Designing a minibinder against a PIN domain protein from Cruoricaptor ignavus

The binder covers a patch of the target made of several helices and their neighbouring loops, where nonpolar side chains lie among serines, a threonine and a number of acidic residues. The target is a predicted nucleic acid-binding protein with a PIN domain, from Cruoricaptor ignavus, and the binder is a 74-residue miniprotein. Every structure and every effect on binding described here is computed rather than measured.

Target sequence: MNLVVDANIIFSALLNPSSDIGTMLLSFDAEYRLFAPEFIRTELSRYSEKIRKYSKLDDDELQLICREVFSTVNLISEDLISLESWKRAHHLLKEIDEDDTPFLALALELNTKIWTGDKRLLTELQDHTVSSRELLSGKF

Starting binder: DKVRLKLRFSIPYLRLLLRKQGKDTEEEVRQLAIELSARLLNLGAGDPEGRVKPRATIRKDGDFYNVDIVDITN

Predicted complex (target, then binder):
């Protein structure tokens, strides 16, 4: 099963790998394949000082967790996403949150859903999103 | 029987979490995988009465612990 992972899921795991979200991200069975847009590395670079400041992990521990996260999450170049998928994602997110456009575009390209905790996305884009509870209960 | 959750924990990840607690034995790593599985099961539970009694099996495979949680239905 393929899933696109929301940026906040990844950030939560890096900030606190023992959190519910961090534990869940790092415990998916091999039947799951997790994806994110490659530009997430740029977002992580912008947040790296905040992560080091607020995480209780030292540098070696943070390096290990980053390695575990990115061995689990497959980064996909935005160049591989079709213009049609970008246009459709932009249309669906126009009145919600345009910052999520690359994640939805990737999900449409891969014919899959976004794993997110954003209640507005879960309500407004039910066909394209899945909550942590839905994944853990198998109801999606 | 119905599979409720299939989980796969990296042993290096589990050891990192235990290092914060000063723990590092193989049995402590195994117990952490069980504890985290129970926590995730509770997060996904949709039956507050608990009338279905889940059963967990844990299996080491290389650098992973695999945990299968199955609902036993009568």
């Amino acid at each position: 099963m393929n899933l696109v992972v929301d940026a906040n899921i990844i950030f939560s795991a890096l900030l606190n790998p023992s959190s519910d979200i961090g534990t869940m991200l790092l415990s998916f069975d091999a039947e799951y394949r997790l994806f994110a847009p490659e530009f997430i590395r740029t977002e992580l670079s912008r947040y790296s000082e905040k992560i080091r400041k607020y995480s209780k992990l030292d540098d070696d521990e943070l390096q290990l967790i980053c390695r575990e996260v990115f061995s689990t999450v497959n980064l996909i170049s935005e160049d591989l996403i079709s213009l049609e998928s970008w246009k459709r994602a932009h249309h669906l997110l126009k009145e919600i949150d345009e910052d999520d456009t690359p994640f939805l575009a990737l999900a449409l390209e891969l014919n899959t859903k976004i794993w997110t905790g954003d209640k507005r996305l879960l309500t407004e884009l039910q066909d394209h999103t899945v909550s942590s509870r839905e994944l853990l209960s198998g109801k999606f | 029987d119905k599979v409720r959750l299939k989980l796969r924990f990296s042993i290096p990840y589990l050891r990192l979490l235990l290092r914060k607690q000063g723990k590092d034995t193989e049995e402590e790593v195994r117990q952490l995988a069980i504890e985290l599985s129970a926590r995730l099961l509770n997060l996904g539970a949709g039956d507050p009465e608990g009338r279905v009694k889940p059963r967990a099996t844990i299996r080491k495979d290389g650098d992973f612990y695999n945990v299968d949680i199955v609902d036993i239905t009568n």

The binder meets the target with its first strand and two helices. Strand 1 runs beside the target loop holding S27 and D29, helix 1 reaches from target P17 across to E61 and I65, and helix 2 lies over target D20, T23, M24 and L136. Each trial edits the working design, meaning the best one so far, and is compared with it.

1. R15K leaves predicted affinity about where it was. Binder position 15 is in helix 1, and neither arginine nor lysine makes a lasting contact with the target there. The swap also keeps the positive charge, so little changes for the interface. The starting sequence remains the working design.

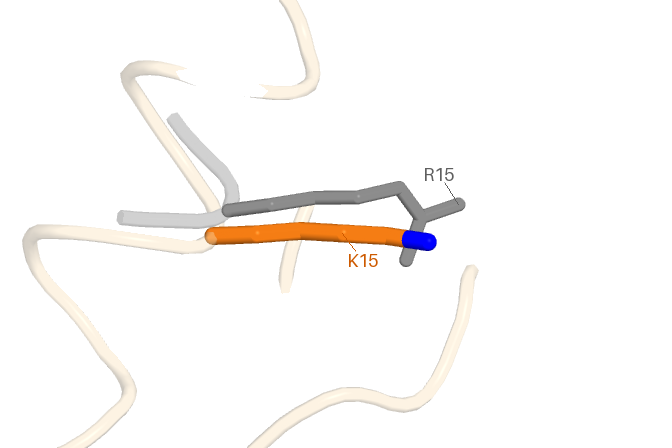
R15K in close-up, with no target residue near enough to draw; in these views the old side chain is gray, the new one orange and target residues blue. In every panel, a dashed line is a polar contact in that particular model; the discussion ignores those that don't recur across predictions.

2. With R51T, predicted affinity is essentially unchanged. This binder loop position has no steady hold on the target before or after. Trading a long cation for a small polar side chain seems to matter little here, and the edit is not kept.

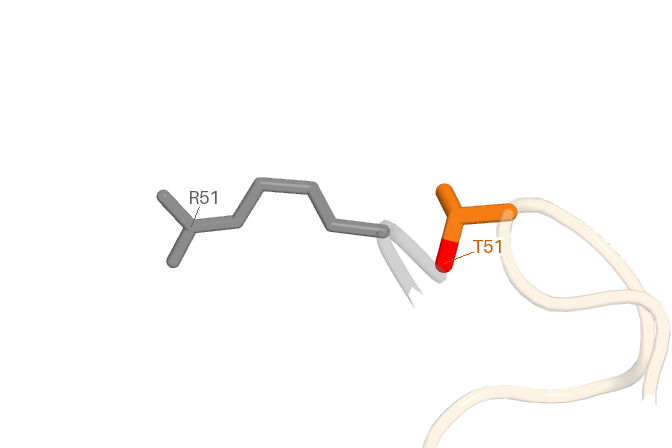
R51T, with the old binder laid onto the new pose and no target residue within drawing range.

3. R8E makes predicted affinity fall. Binder residue 8, in strand 1, forms a backbone-to-backbone hydrogen bond with target S27, and that bond survives. The new glutamate also lies against target D29, so a likely cost is replacing a positive charge with a negative one beside an acidic residue. R8 stays.

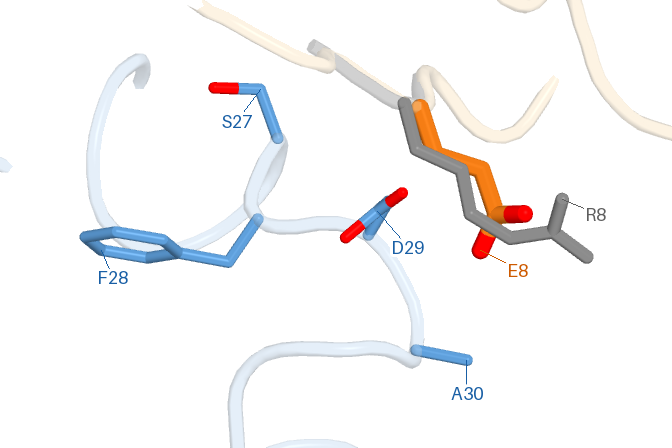
R8E beside target S27, F28, D29 and A30.

4. Predicted affinity falls with L17W. The leucine, in binder helix 1, rests against target P17 and S18, whereas tryptophan keeps only S18. Binder Y13 also loses its hydrogen bond to target T23. The large indole probably fits this loop poorly and disturbs its neighbour, and the edit is dropped.

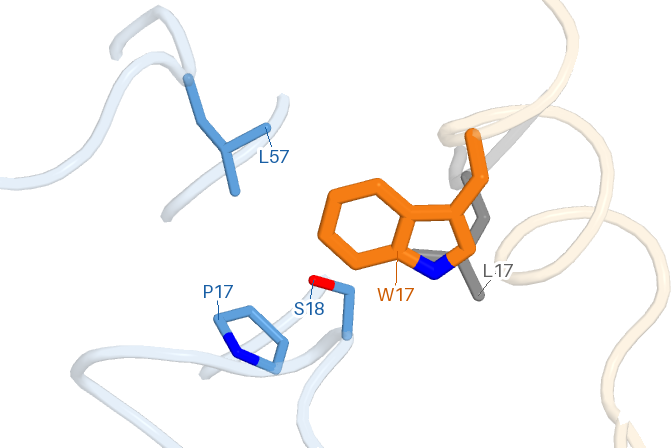
L17W with target P17, S18 and L57.

5. L17Y lowers predicted affinity too. Like tryptophan, tyrosine touches target S18 but gives up P17, and the bond from binder Y13 to target T23 disappears again. Two aromatics with the same pattern suggest that leucine follows the proline's surface better than a flat ring does. L17 is retained.

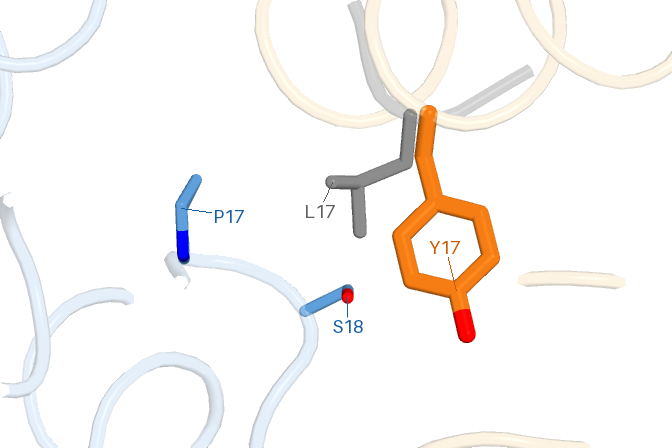
L17Y next to target P17 and S18.

6. K6R brings no real change in predicted affinity. In binder strand 1, the lysine lies against target D29, and arginine does the same. Either long, positive side chain appears acceptable next to this aspartate, so the working design keeps K6.

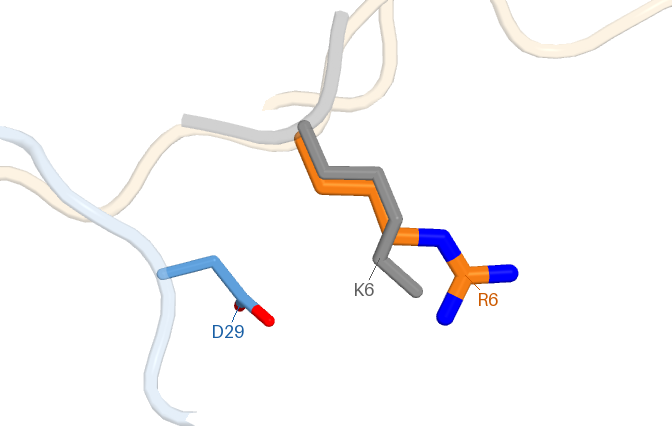
K6R alongside target D29.

7. With P54Y, predicted affinity rises. Position 54 is in binder strand 2, and neither residue has a steady contact with the target, so the contacts do not explain the gain. One possibility is an effect on the binder's own fold, since proline lacks the backbone NH used in strand pairing and tyrosine is comfortable in sheets. P54Y joins the working design.

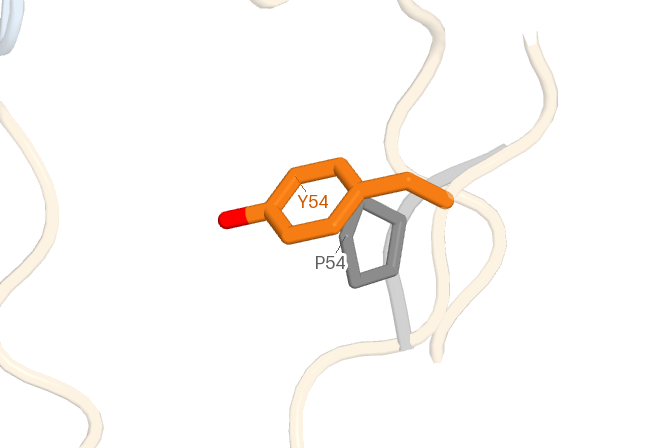
P54Y, with no target residue close enough to appear.

8. F9G sends predicted affinity down sharply. The phenylalanine in binder strand 1 sits against target S27, while glycine only grazes L26 and S27. Removing the ring probably leaves a gap at the interface, and glycine's flexibility may also loosen the strand next to its backbone bond with the target. F9 stays.

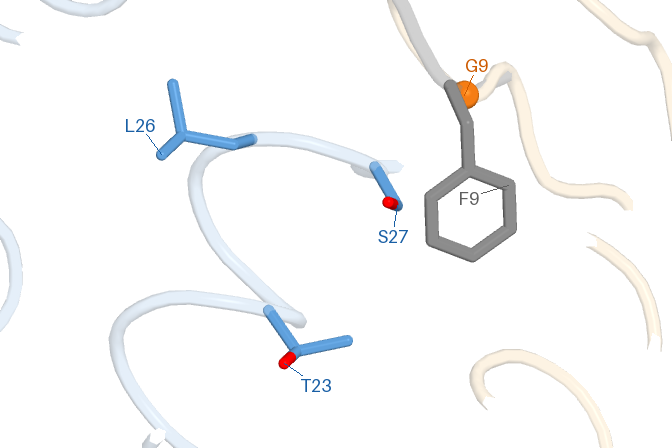
F9G near target T23, L26 and S27.

9. Predicted affinity falls steeply with L40A. From binder helix 2, the leucine reaches target T23, M24 and L136, but alanine manages just a faint touch on L136. Binder Y13 now leans on target T23 without hydrogen bonding to it. A methyl group seems far too small to fill this largely nonpolar spot, and the edit is discarded.

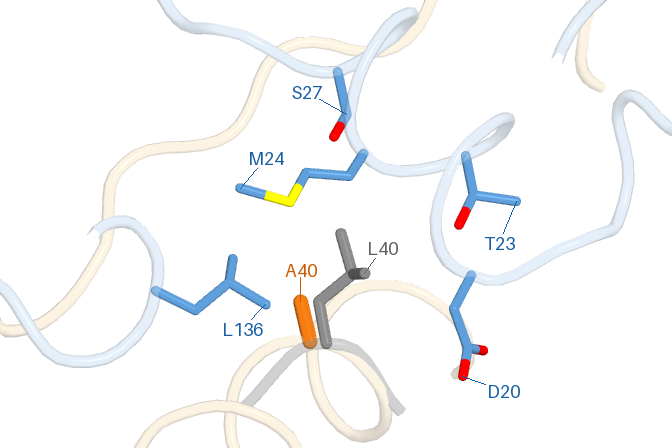
L40A among target D20, T23, M24, S27 and L136.

10. L43I raises predicted affinity. In binder helix 2, both side chains lie against target D20 and L136. The leucine's hydrogen bond to target R133, made through the backbone, is lost, while binder V3 gains a contact with target S137. Isoleucine's branching may seat the binder a little differently against this target helix, though the contacts alone do not settle the cause. The working design now carries P54Y/L43I.

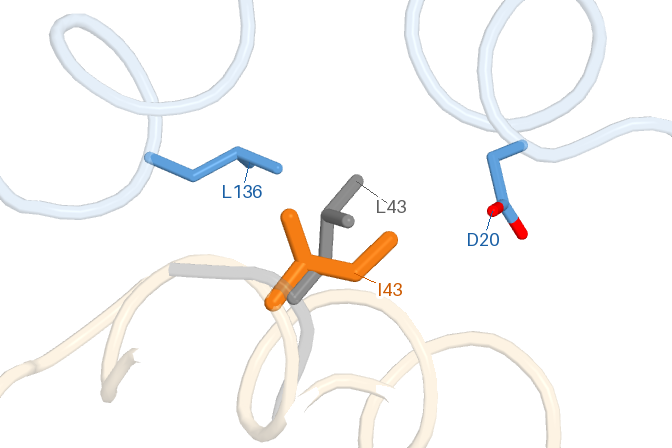
L43I with target D20 and L136.

11. After I43V, predicted affinity holds about level. The smaller valine keeps target L136 but no longer reaches D20. Elsewhere, binder K6, L7 and R8 pick up contacts with target E31, F28 and A30, respectively. These may offset the loss, or a beta-branched side chain against L136 may be all this position needs. I43 remains in place.

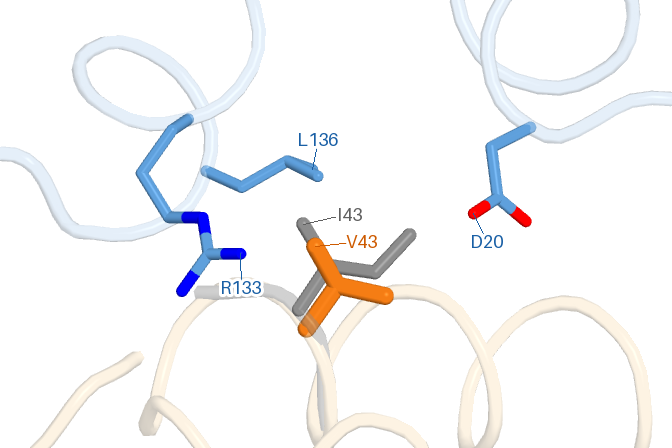
I43V near target D20, R133 and L136.

12. L7F brings a fall in predicted affinity. The leucine in binder strand 1 touches target S27. Phenylalanine keeps that contact and extends to target L136, but binder V3 loses target S137. The ring may crowd an area that binder L5, L40 and I43 already cover, so an added contact need not mean a better fit. L7 is kept.

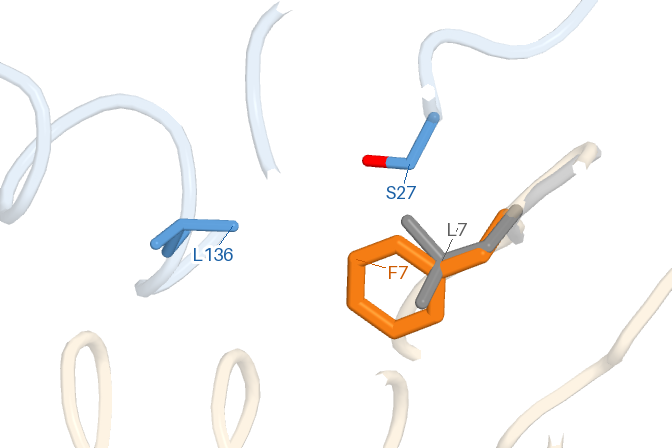
L7F with target S27 and L136.

13. With L36W, predicted affinity drops a long way. The leucine in binder helix 2 rests on target T23, and tryptophan touches both T23 and S18. Meanwhile, binder S10 and Y13 lose their hydrogen bonds to target E68 and T23, and binder L17 comes off target P17. The indole seems to act as a wedge, prying nearby parts of the interface apart. The edit is not carried forward.

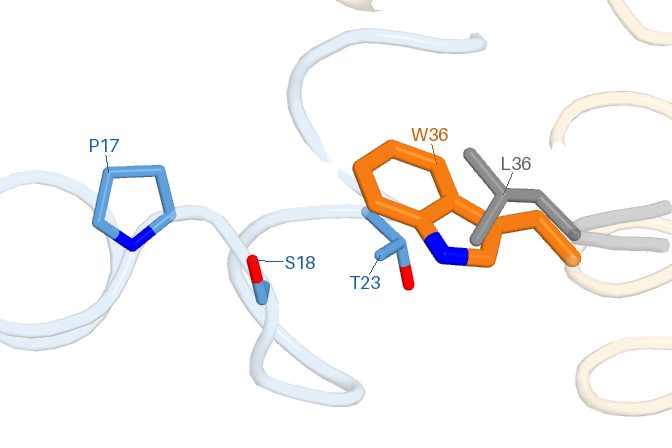
L36W beside target P17, S18 and T23.

14. L16E causes a large fall in predicted affinity. The leucine in binder helix 1 nestles against target L64, I65 and E61. Glutamate keeps only L64 and brings its negative charge close to that of E61. The binder shifts on the target, losing the V3 contact with target S137 and the bonds from S10 and Y13 to target E68 and T23. Charge repulsion and lost hydrophobic contact probably both contribute, and L16 stays.

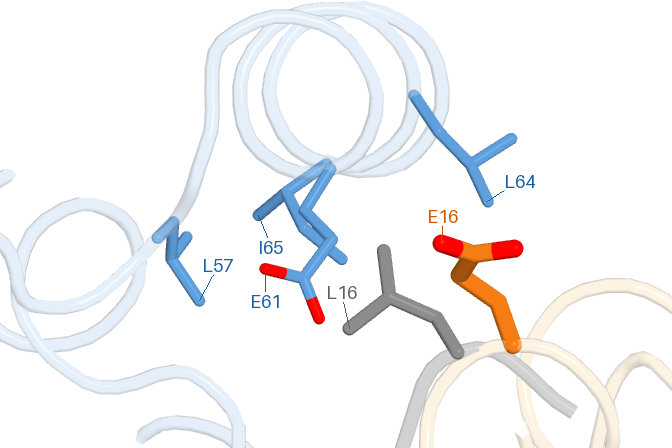
L16E facing target L57, E61, L64 and I65.

15. Predicted affinity falls heavily with L40F. Phenylalanine touches the same target residues as leucine, T23, M24 and L136, but its surroundings rearrange. Binder Y13 trades its hydrogen bond to target T23 for a plain contact, and binder R39 loses its bond to the backbone of target S18. Binder R4 replaces V3 against target S137 and bonds to the backbone of L136. Taken with L40A, this suggests a space sized for leucine, which alanine underfills and phenylalanine strains. L40 is retained.

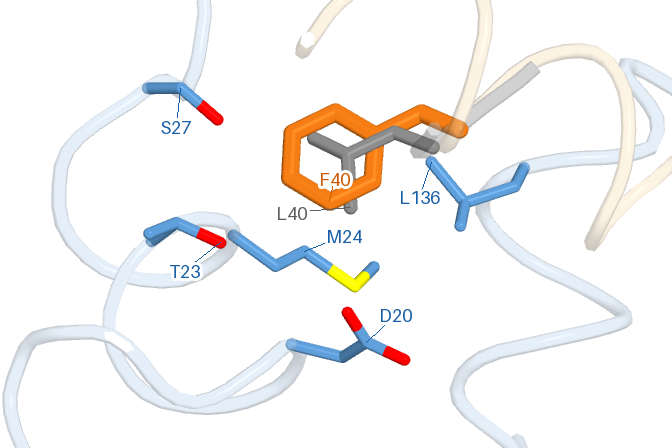
L40F surrounded by target D20, T23, M24, S27 and L136.

16. R39F cuts predicted affinity sharply. In the working design, this arginine of binder helix 2 forms a salt bridge with target D20 and hydrogen bonds to T23 and to the backbone of S18 and S19. Phenylalanine merely lies against D20, and binder Y13 loses its bond to target T23 as well. With no charge or hydrogen bond donor, the ring presumably leaves these polar groups poorly satisfied. R39 stays.

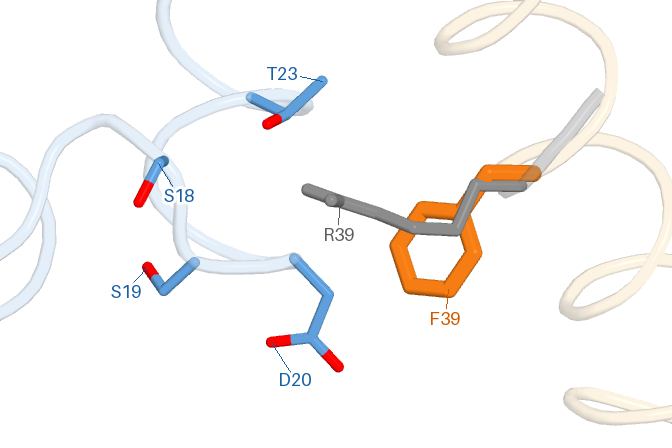
R39F with target S18, S19, D20 and T23.

17. With R8S, predicted affinity falls. The backbone bond to target S27 persists, but serine lacks the contact with target D29 that the arginine makes in the working design. Binder R4 again displaces V3 at target S137 and bonds to the backbone of L136. Since a neutral side chain fares worse here, as the acidic one does, arginine's length and positive charge near D29 probably help in their own right. The edit is left out.

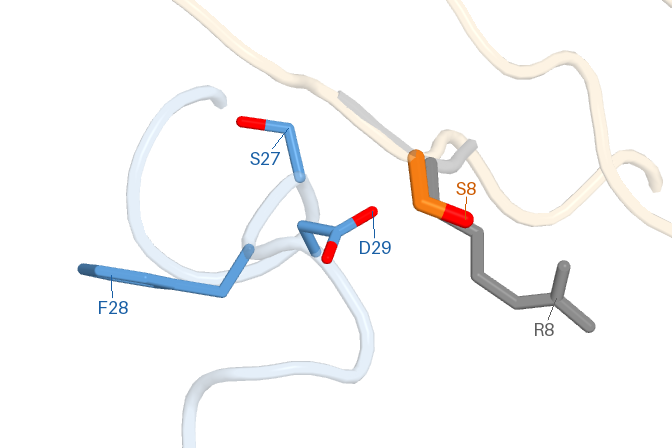
R8S next to target S27, F28 and D29.

The best design overall is the starting binder with P54Y/L43I. Its predicted binding is far better than that of the start, and its interface is modelled with confidence.

Final binder: DKVRLKLRFSIPYLRLLLRKQGKDTEEEVRQLAIELSARLLNIGAGDPEGRVKYRATIRKDGDFYNVDIVDITN

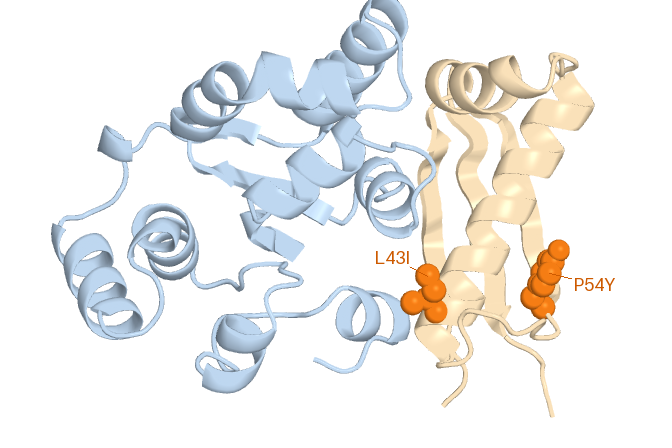
The whole final complex, with the target in pale blue, the binder in pale orange and the side chains that differ from the start as orange spheres.

The predictions favor a binder that covers this target's nonpolar spots with closely sized side chains and meets its acidic residues with positive ones. In helix 2, that means leucine at 40 against target T23, M24 and L136, leucine at 36 over T23, and isoleucine or valine at 43 against L136. Arginine at 39 supplies the charge and hydrogen bonds for target D20 and the adjoining loop.

In helix 1, the predictions favor leucine at 16 against target L64 and I65, and leucine at 17 against P17. In strand 1, they favor leucine at 7, arginine at 8 near target D29, and phenylalanine at 9 against S27. Away from the interface, tyrosine is preferred to proline at 54, while 15 and 51 tolerate the swaps tried. Binder S10, Y13, R19 and K20 are never edited, so their value is only inferred from their polar contacts, though many unfavorable edits break the bond from Y13 to target T23.

The changes to avoid, by these predictions, are aromatic rings at binder positions 7, 17, 36, 39 and 40, tiny residues at 9 and 40, serine at 8, and acidic side chains facing target D29 or E61.